The starting design was a 63-residue minibinder that laid two helices against its target, the PTS system fructose-specific EIIABC component. All structures and outcomes here were computed, not measured.

Target sequence: MDISSVLKTQHIKLKMSARTKAEAIEELTDLLVQGGYVSNKAQFLRDVWQREAQGATGFENHIALPHGTSSAVSQTALAIGRAPQGIDWQVEDGSDIRCIILYAICSDAPNTDHLRLLTQVSCALADEGIIAQLLAENEPQNIIAMLNQSS

Starting binder: MDKEELEVAEEVAEIIRQVAEAHGIKDVDDKADRALYLLAKFFRDLGWDPEKMKEKVKKFLNQ

Computed backbone of the complex, before any changes:
């Protein structure tokens, strides 16, 4: 899958204002609302928080993958934010989160469609070199290229 | 028992294989383990057992 179909440079914020998990999820949701991908902000946030309550989505590599499957999502999309100061995301080993990839998943799409996307992103994130680049990159277009596996 | 689980497991395996080939990755099994660790949360969201899904994916990878 071409990541550029679901991730635009306007959905990437390299310097988030957020200092908490709740602030980060809302700040990234706002990008998707502005882009027209989320039609009902409150509903989407409820769906993300219902998912997060089942188990926090942060990992030891400083990446969090919060997500919501929602009828408020008109088209599946990603938003990416960086929080260099670190955010507590309840990772088991106490690792802070410095990059957040928020998935807004359209509830009308087949599971196989969005699992292709999730698998492609997860495969990219399985590379320690990609993680290091993602945490340090200063150009949003290069982040899209990293996840597209063009390198 | 679940057709959807097998279809997804096969698709996931194919993507992992394609990524490993494109990047010249020698240890496909390690790449798969790392990717599946991240995917476990999404498998649970669908009501699927992540360990059983991992086993199914790895079977397709080893064919």
């Amino acid at each position: 899958m071409d990541i550029s179909s679901v991730l635009k440079t306007q959905h990437i914020k390299l310097k988030m204002s957020a200092r908490t998990k709740a602030e980060a999820i809302e700040e990234l949701t706002d990008l998707l609302v502005q882009g027209g991908y989320v039609s009902n902000k409150a509903q989407f946030l409820r769906d993300v928080w219902q998912r997060e309550a089942q188990g926090a989505t942060g990992f030891e590599n400083h990446i969090a993958l919060p997500h919501g499957t929602s009828s408020a999502v008109s088209q599946t999309a990603l938003a990416i934010g960086r929080a260099p100061q670190g955010i507590d995301w309840q990772v088991e080993d106490g690792s802070d989160i410095r990059c957040i990839i928020l998935y807004a998943i359209c509830s009308d799409a087949p599971n196989t469609d969005h699992l292709r996307l999730l698998t492609q992103v997860s495969c990219a994130l399985a590379d320690e070199g990609i993680i290091a680049q993602l945490l340090a990159e200063n150009e949003p277009q290069n982040i899209i290229a990293m996840l597209n596996q063009s390198s | 028992m679940d057709k959807e689980e097998l279809e997804v497991a096969e698709e996931v395996a194919e993507i992992i294989r394609q990524v490993a080939e494109a990047h010249g990755i020698k240890d496909v099994d390690d790449k798969a383990d790392r990717a599946l660790y991240l995917l476990a949360k999404f498998f649970r969201d669908l009501g699927w057992d992540p360990e059983k899904m991992k086993e199914k994916v790895k079977k397709f990878l080893n064919q």

The binder's first helix ran along the target helix bearing L115, R116, T119 and C123. Its second helix set L38, L39 and F42 against a largely nonpolar surface, with D45 reaching target R51 and H67. Each round altered the best design so far, and only improvements were carried forward.

## Round 1: V12→A

V12→A left predicted binding essentially unchanged. On the first helix, valine had rested against target T119, which the smaller alanine only grazed. Binder I15 picked up a contact with target Q120, perhaps offsetting the loss. Valine stayed.

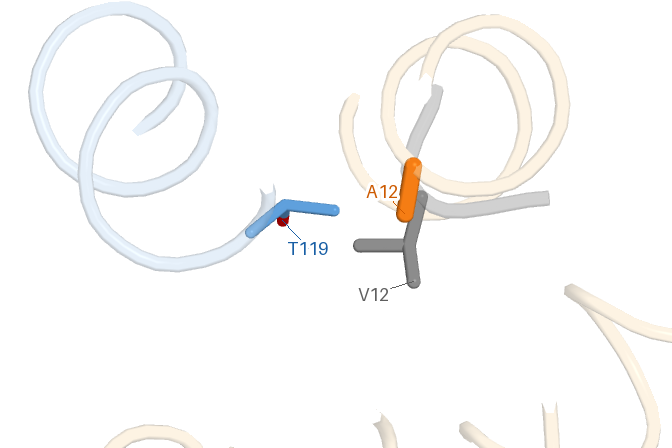
V12→A beside target T119, with the old side chain gray, the new one orange and the target blue. Each close-up shows one of several predicted models, with close polar atoms joined by dashes; the text counts only contacts that most of the models share.

## Round 2: L39→N

The binder was altered by L39→N, and its predicted grip loosened. Leucine on the second helix had nestled against target L118, T119 and S122, while asparagine merely brushed L118 and T119. A short, polar side chain probably filled this space poorly.

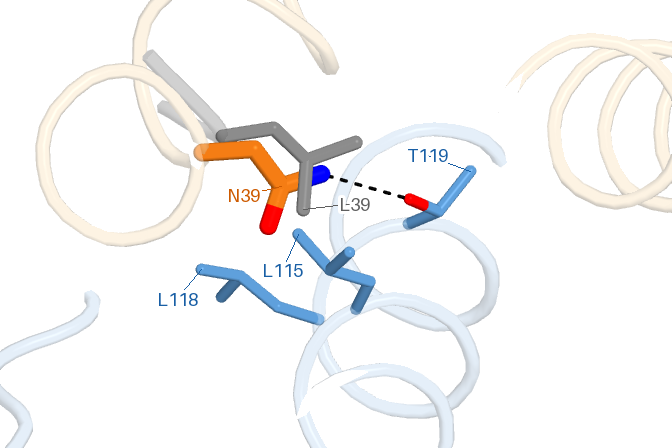
L39→N near target L115, L118 and T119, with the old binder laid onto the new pose.

## Round 3: L38→K

In a word, the prediction for L38→K was worse. Lysine still reached target F59, S122 and L125 from the second helix, but likely paid for placing a charge among greasy neighbors. Binder Y37 also lost its hydrogen bond to target E60.

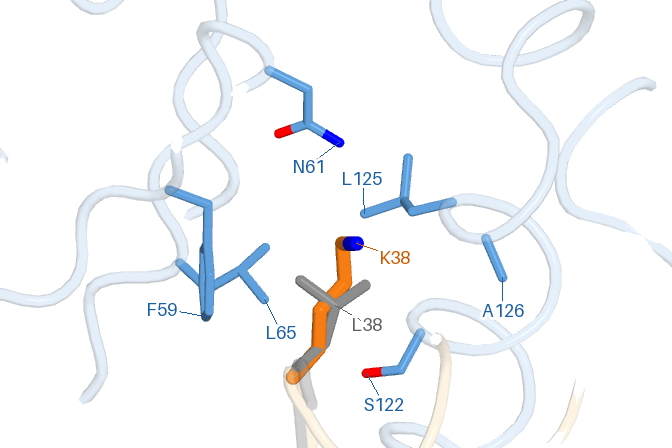
L38→K among target F59, S122 and L125.

## Round 4: E4→Q and A35→I

The binder with E4→Q and A35→I roughly matched the best design so far in predicted binding. On the first helix, Q4 gave up a hydrogen bond to target N111. On the second, I35 kept alanine's contact with target C123 and added S122, while binder I16 lost touch with C123. Neither change was kept.

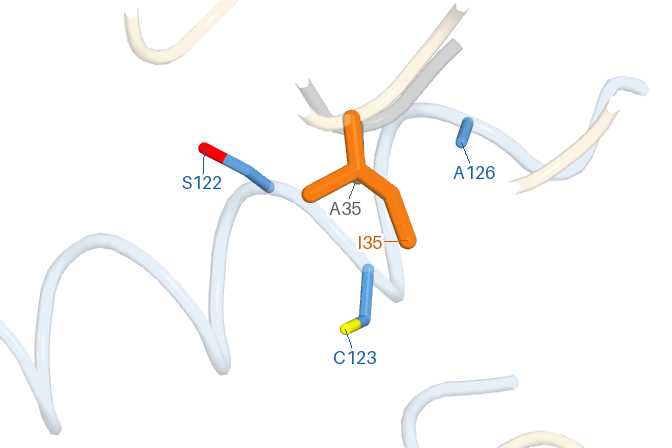
A35→I beside target S122, C123 and A126.

## Round 5: D45→N

With D45→N, the binder was expected to bind less avidly. Aspartate, late in the second helix, had formed a salt bridge with target R51 and a hydrogen bond with H67. Asparagine made neither. The two side chains are similar in size, so the negative charge was probably what mattered.

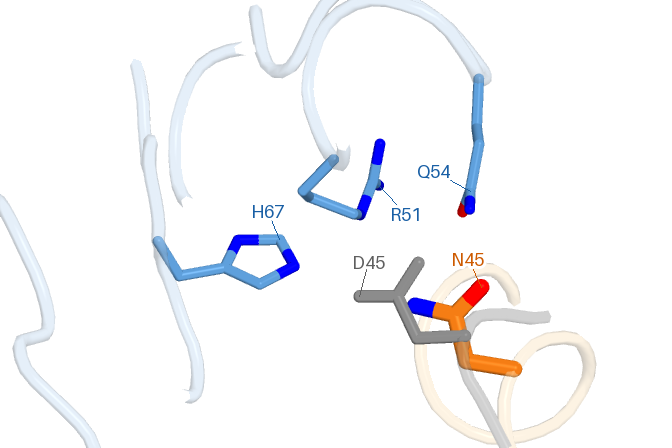
D45→N near target R51, Q54 and H67.

## Round 6: F42→Q

F42→Q weakened predicted binding. This second-helix ring had lain against target L65, H67 and L118. Glutamine hydrogen-bonded to H67 and still touched L118, but let go of L65. The new bond apparently could not replace a broad aromatic surface.

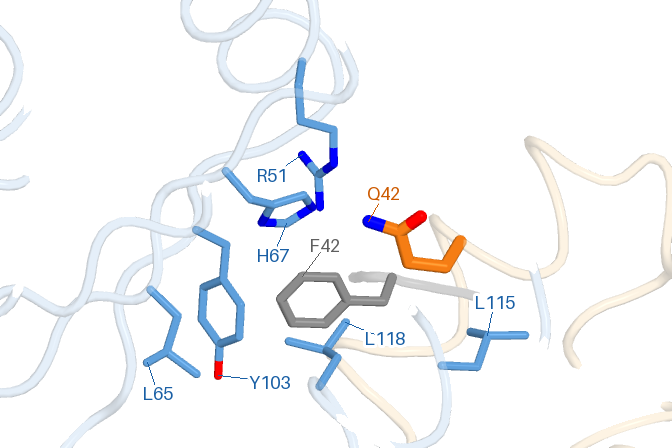
F42→Q among target L65, H67, Y103 and L118.

## Round 7: E4→Q

The binder received E4→Q alone, and its modelled grip stayed about as it was. Glutamine again only skimmed target N111, suggesting that glutamate's hydrogen bond there was worth little. By extension, A35→I had probably been close to neutral in round 4. E4 remained.

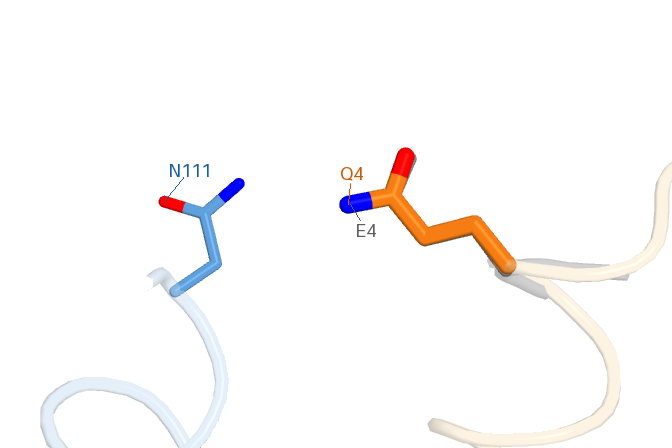
E4→Q next to target N111.

## Round 8: K31→F

If I had to sum up the prediction for K31→F in a word, it would be better. Lysine on the second helix had touched target C123 and A126 and hydrogen-bonded to the C123 backbone. Phenylalanine kept those neighbors without the bond, and its ring likely suited their small, nonpolar side chains better. F31 was carried forward.

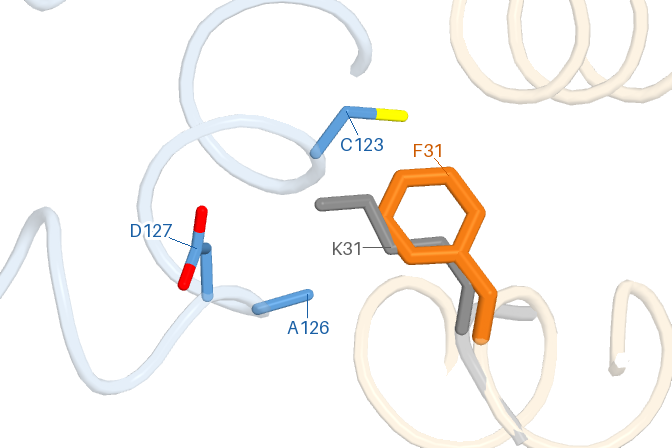
K31→F beside target C123, A126 and D127.

## Round 9: K41→S

The binder with K41→S was computed to bind about as well as the best design so far. Lysine had stretched from the second helix to target T57 and F59 and hydrogen-bonded to the A56 backbone. Serine had only glancing contact with target R51 and H67, so lysine's interactions looked dispensable. The change was not kept.

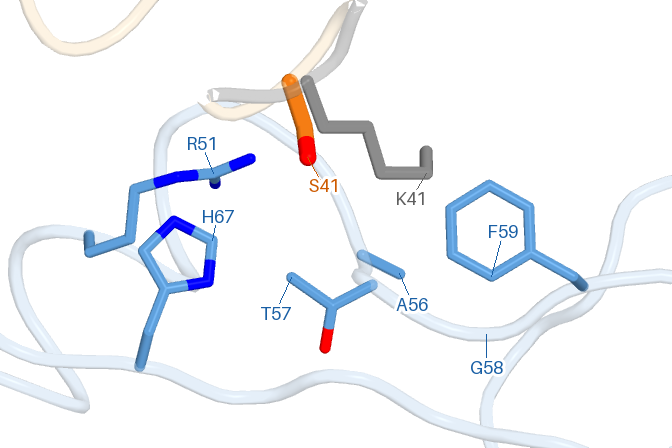
K41→S near target R51, A56, T57, F59 and H67.

## Round 10: L38→V

With L38→V, the binder was predicted to hold on less avidly. Valine still met target F59, S122 and L125, but binder Y37 and K41 lost their hydrogen bonds to the target. Together with round 3, this suggested that the site needed leucine's reach and shape as well as its greasiness.

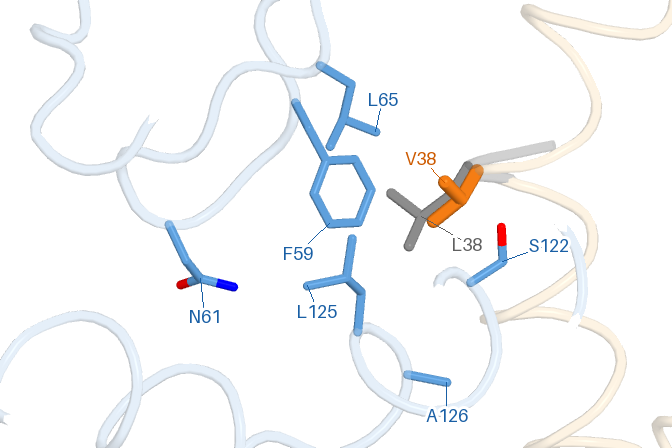
L38→V among target F59, S122 and L125.

## Round 11: L39→Q

L39→Q weakened modelled binding. Glutamine retained leucine's contacts with target L118 and T119 and even hydrogen-bonded to T119 and S122, though binder F43 slipped off target L115. Both amides had now fallen short here, perhaps because burying a polar group means giving up its bonds to water.

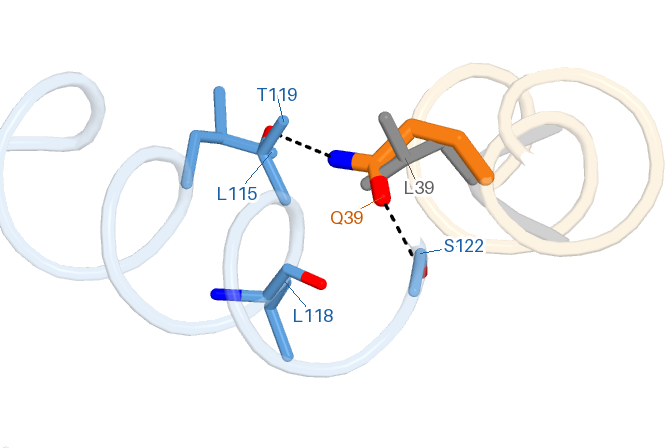
L39→Q beside target L115, L118, T119 and S122.

## Round 12: I15→S

The first helix was altered by I15→S, and the binder's predicted hold slackened. Isoleucine had covered target R116 and T119, whereas serine scarcely reached T119. Lost nonpolar contact was the likely cause, since even arginine and threonine offer carbon surfaces to lean on.

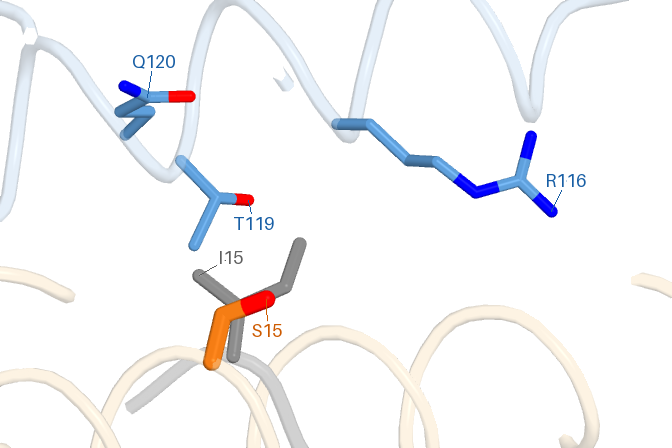
I15→S near target R116, T119 and Q120.

## Round 13: K26→E

The one-word verdict on K26→E, as predicted binding went, was neutral. This position sat in a binder loop, and neither side chain made lasting contact with the target, which probably explains why reversing the charge mattered so little. K26 stayed.

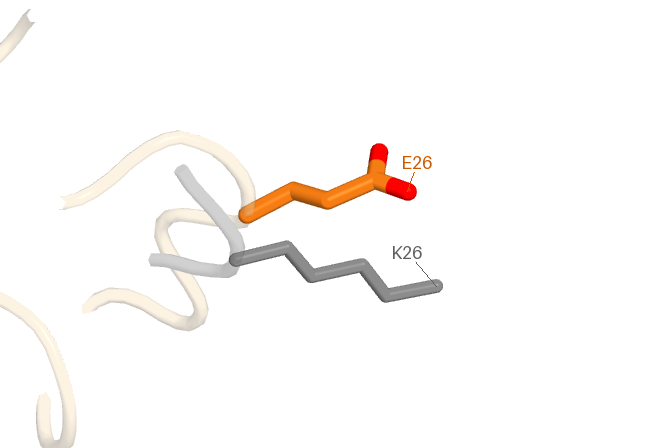
K26→E, with no target residue close enough to draw.

## Round 14: F31→V

The binder with F31→V underperformed the best design so far in predicted binding. The ring had spanned target C123 and A126, but valine lost C123 and hardly met A126. Being nonpolar was apparently not enough without the length to reach the target.

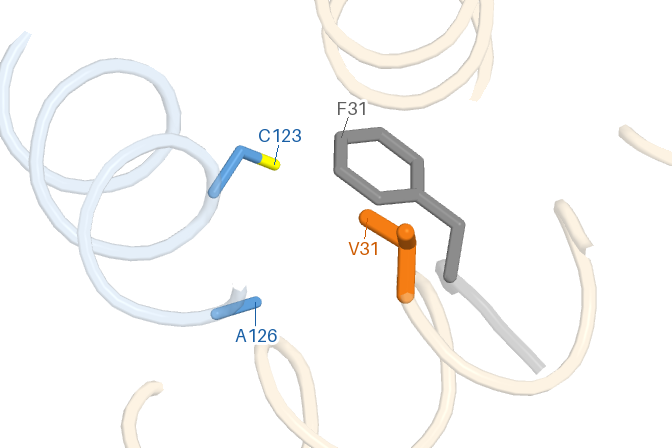
F31→V beside target C123 and A126.

## Round 15: V19→Y

With V19→Y, the binder was expected to bind far more avidly. Valine on the first helix had touched only target C123. Tyrosine extended to A124 and Q149 as well, and hydrogen-bonded to D127, while binder Q18 gained a hydrogen bond to target Q149. The ring seemed to fill unused space while bringing its hydroxyl to a partner. Y19 was carried forward.

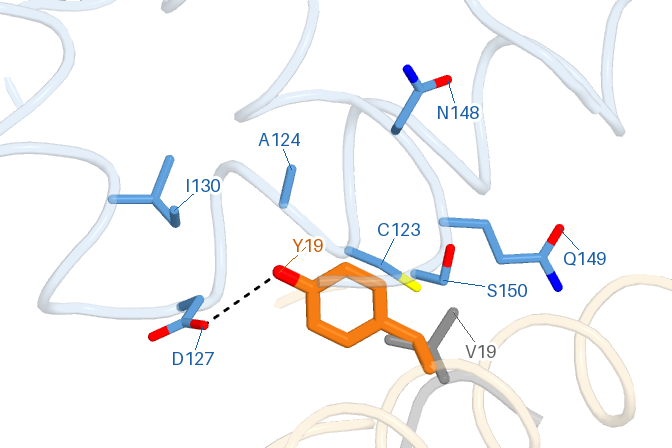
V19→Y among target C123, A124, D127 and Q149.

## Round 16: I16→Q and F31→Y

I16→Q and F31→Y together greatly weakened predicted binding. Q16, on the first helix, still touched target C123. Y31 kept the ring's contacts and added a hydrogen bond to the C123 backbone. Elsewhere, binder H23 parted from target S151, and binder A35 from target C123. These contacts hardly explain so large a drop. Burying polar groups may have been costly, but neither change was tested alone.

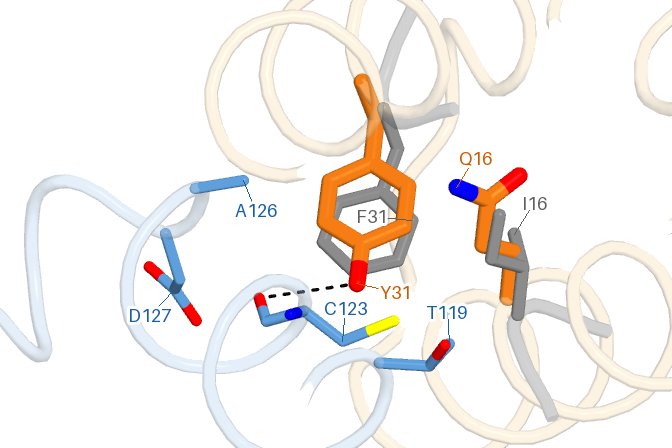
I16→Q and F31→Y near target T119, C123, A126 and D127.

## Round 17: E11→L and K41→P

The binder was altered by E11→L and K41→P, and its predicted grip tightened. On the first helix, L11 traded a salt bridge with target R116 for nonpolar contact with T112 and R116. P41 kept target F59 but dropped T57 and the bond to A56. Proline often strains a helix, and whether it helped or was merely tolerated cannot be told from this pair. Both changes were carried forward.

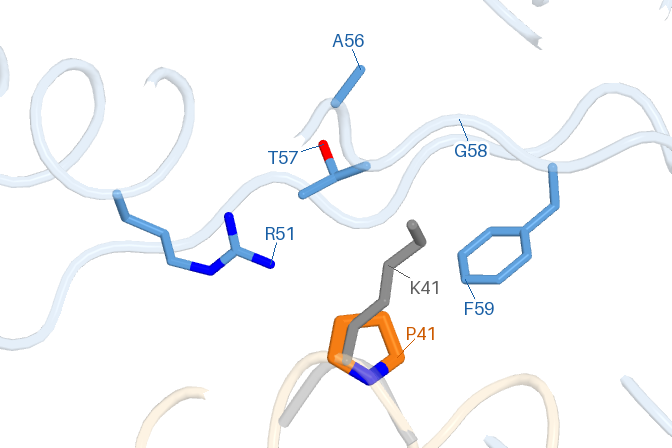
K41→P near target A56, T57 and F59.

## Round 18: E7→S

Summed up in a word, the prediction for E7→S was neutral. Neither glutamate nor serine steadily engaged the target from this first-helix position, so there was probably little to gain or lose. E7 stayed.

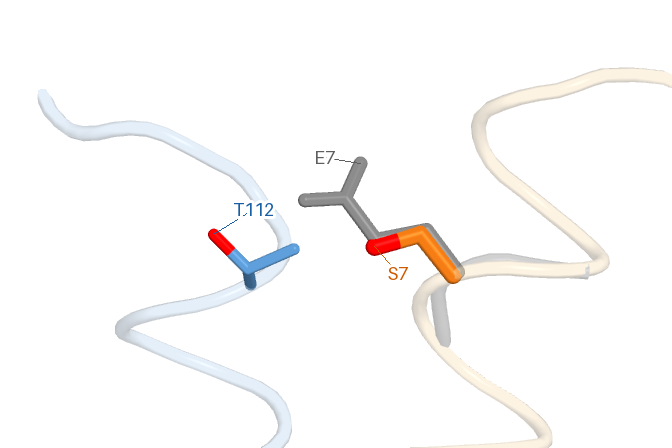
E7→S with target T112.

## What the target wants

The best design overall came from round 17. It carried E11→L, V19→Y, K31→F and K41→P, had a confidently modelled interface, and was predicted to bind far better than the start.

Final binder: MDKEELEVAELVAEIIRQYAEAHGIKDVDDFADRALYLLAPFFRDLGWDPEKMKEKVKKFLNQ

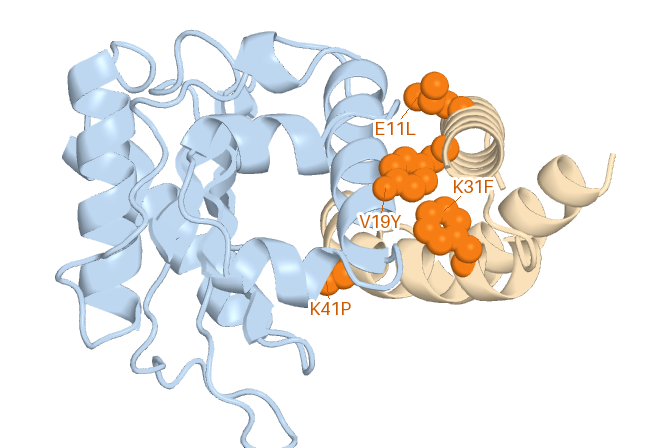
The final complex, with the target pale blue, the binder pale orange and the side chains that differ from the start as orange spheres.

The predictions favored a nonpolar center on the binder's second helix: leucine at 38 against target F59 and L125, leucine at 39 against target L118 and T119, and phenylalanine at 42 against target L65 and H67. Beside that center, they preferred a negative charge at binder position 45, facing target R51.

Around target C123, they favored rings, with phenylalanine at binder position 31 and especially tyrosine at 19, whose hydroxyl could reach target D127. Along target R116 and T119, a substantial nonpolar side chain such as binder I15 fared best. Binder L11 and P41 were supported only as a pair, while positions 4, 7, 12, 26 and 41 tolerated the single changes tried.

The predictions argued against shrinking binder residues 15, 31 or 38, putting polar side chains at 38, 39 or 42, neutralizing 45, or combining Q16 with Y31. New hydrogen bonds did not rescue designs that made an existing nonpolar contact more polar. The favored approach was to preserve those contacts and extend them with side chains long enough to reach more of the target.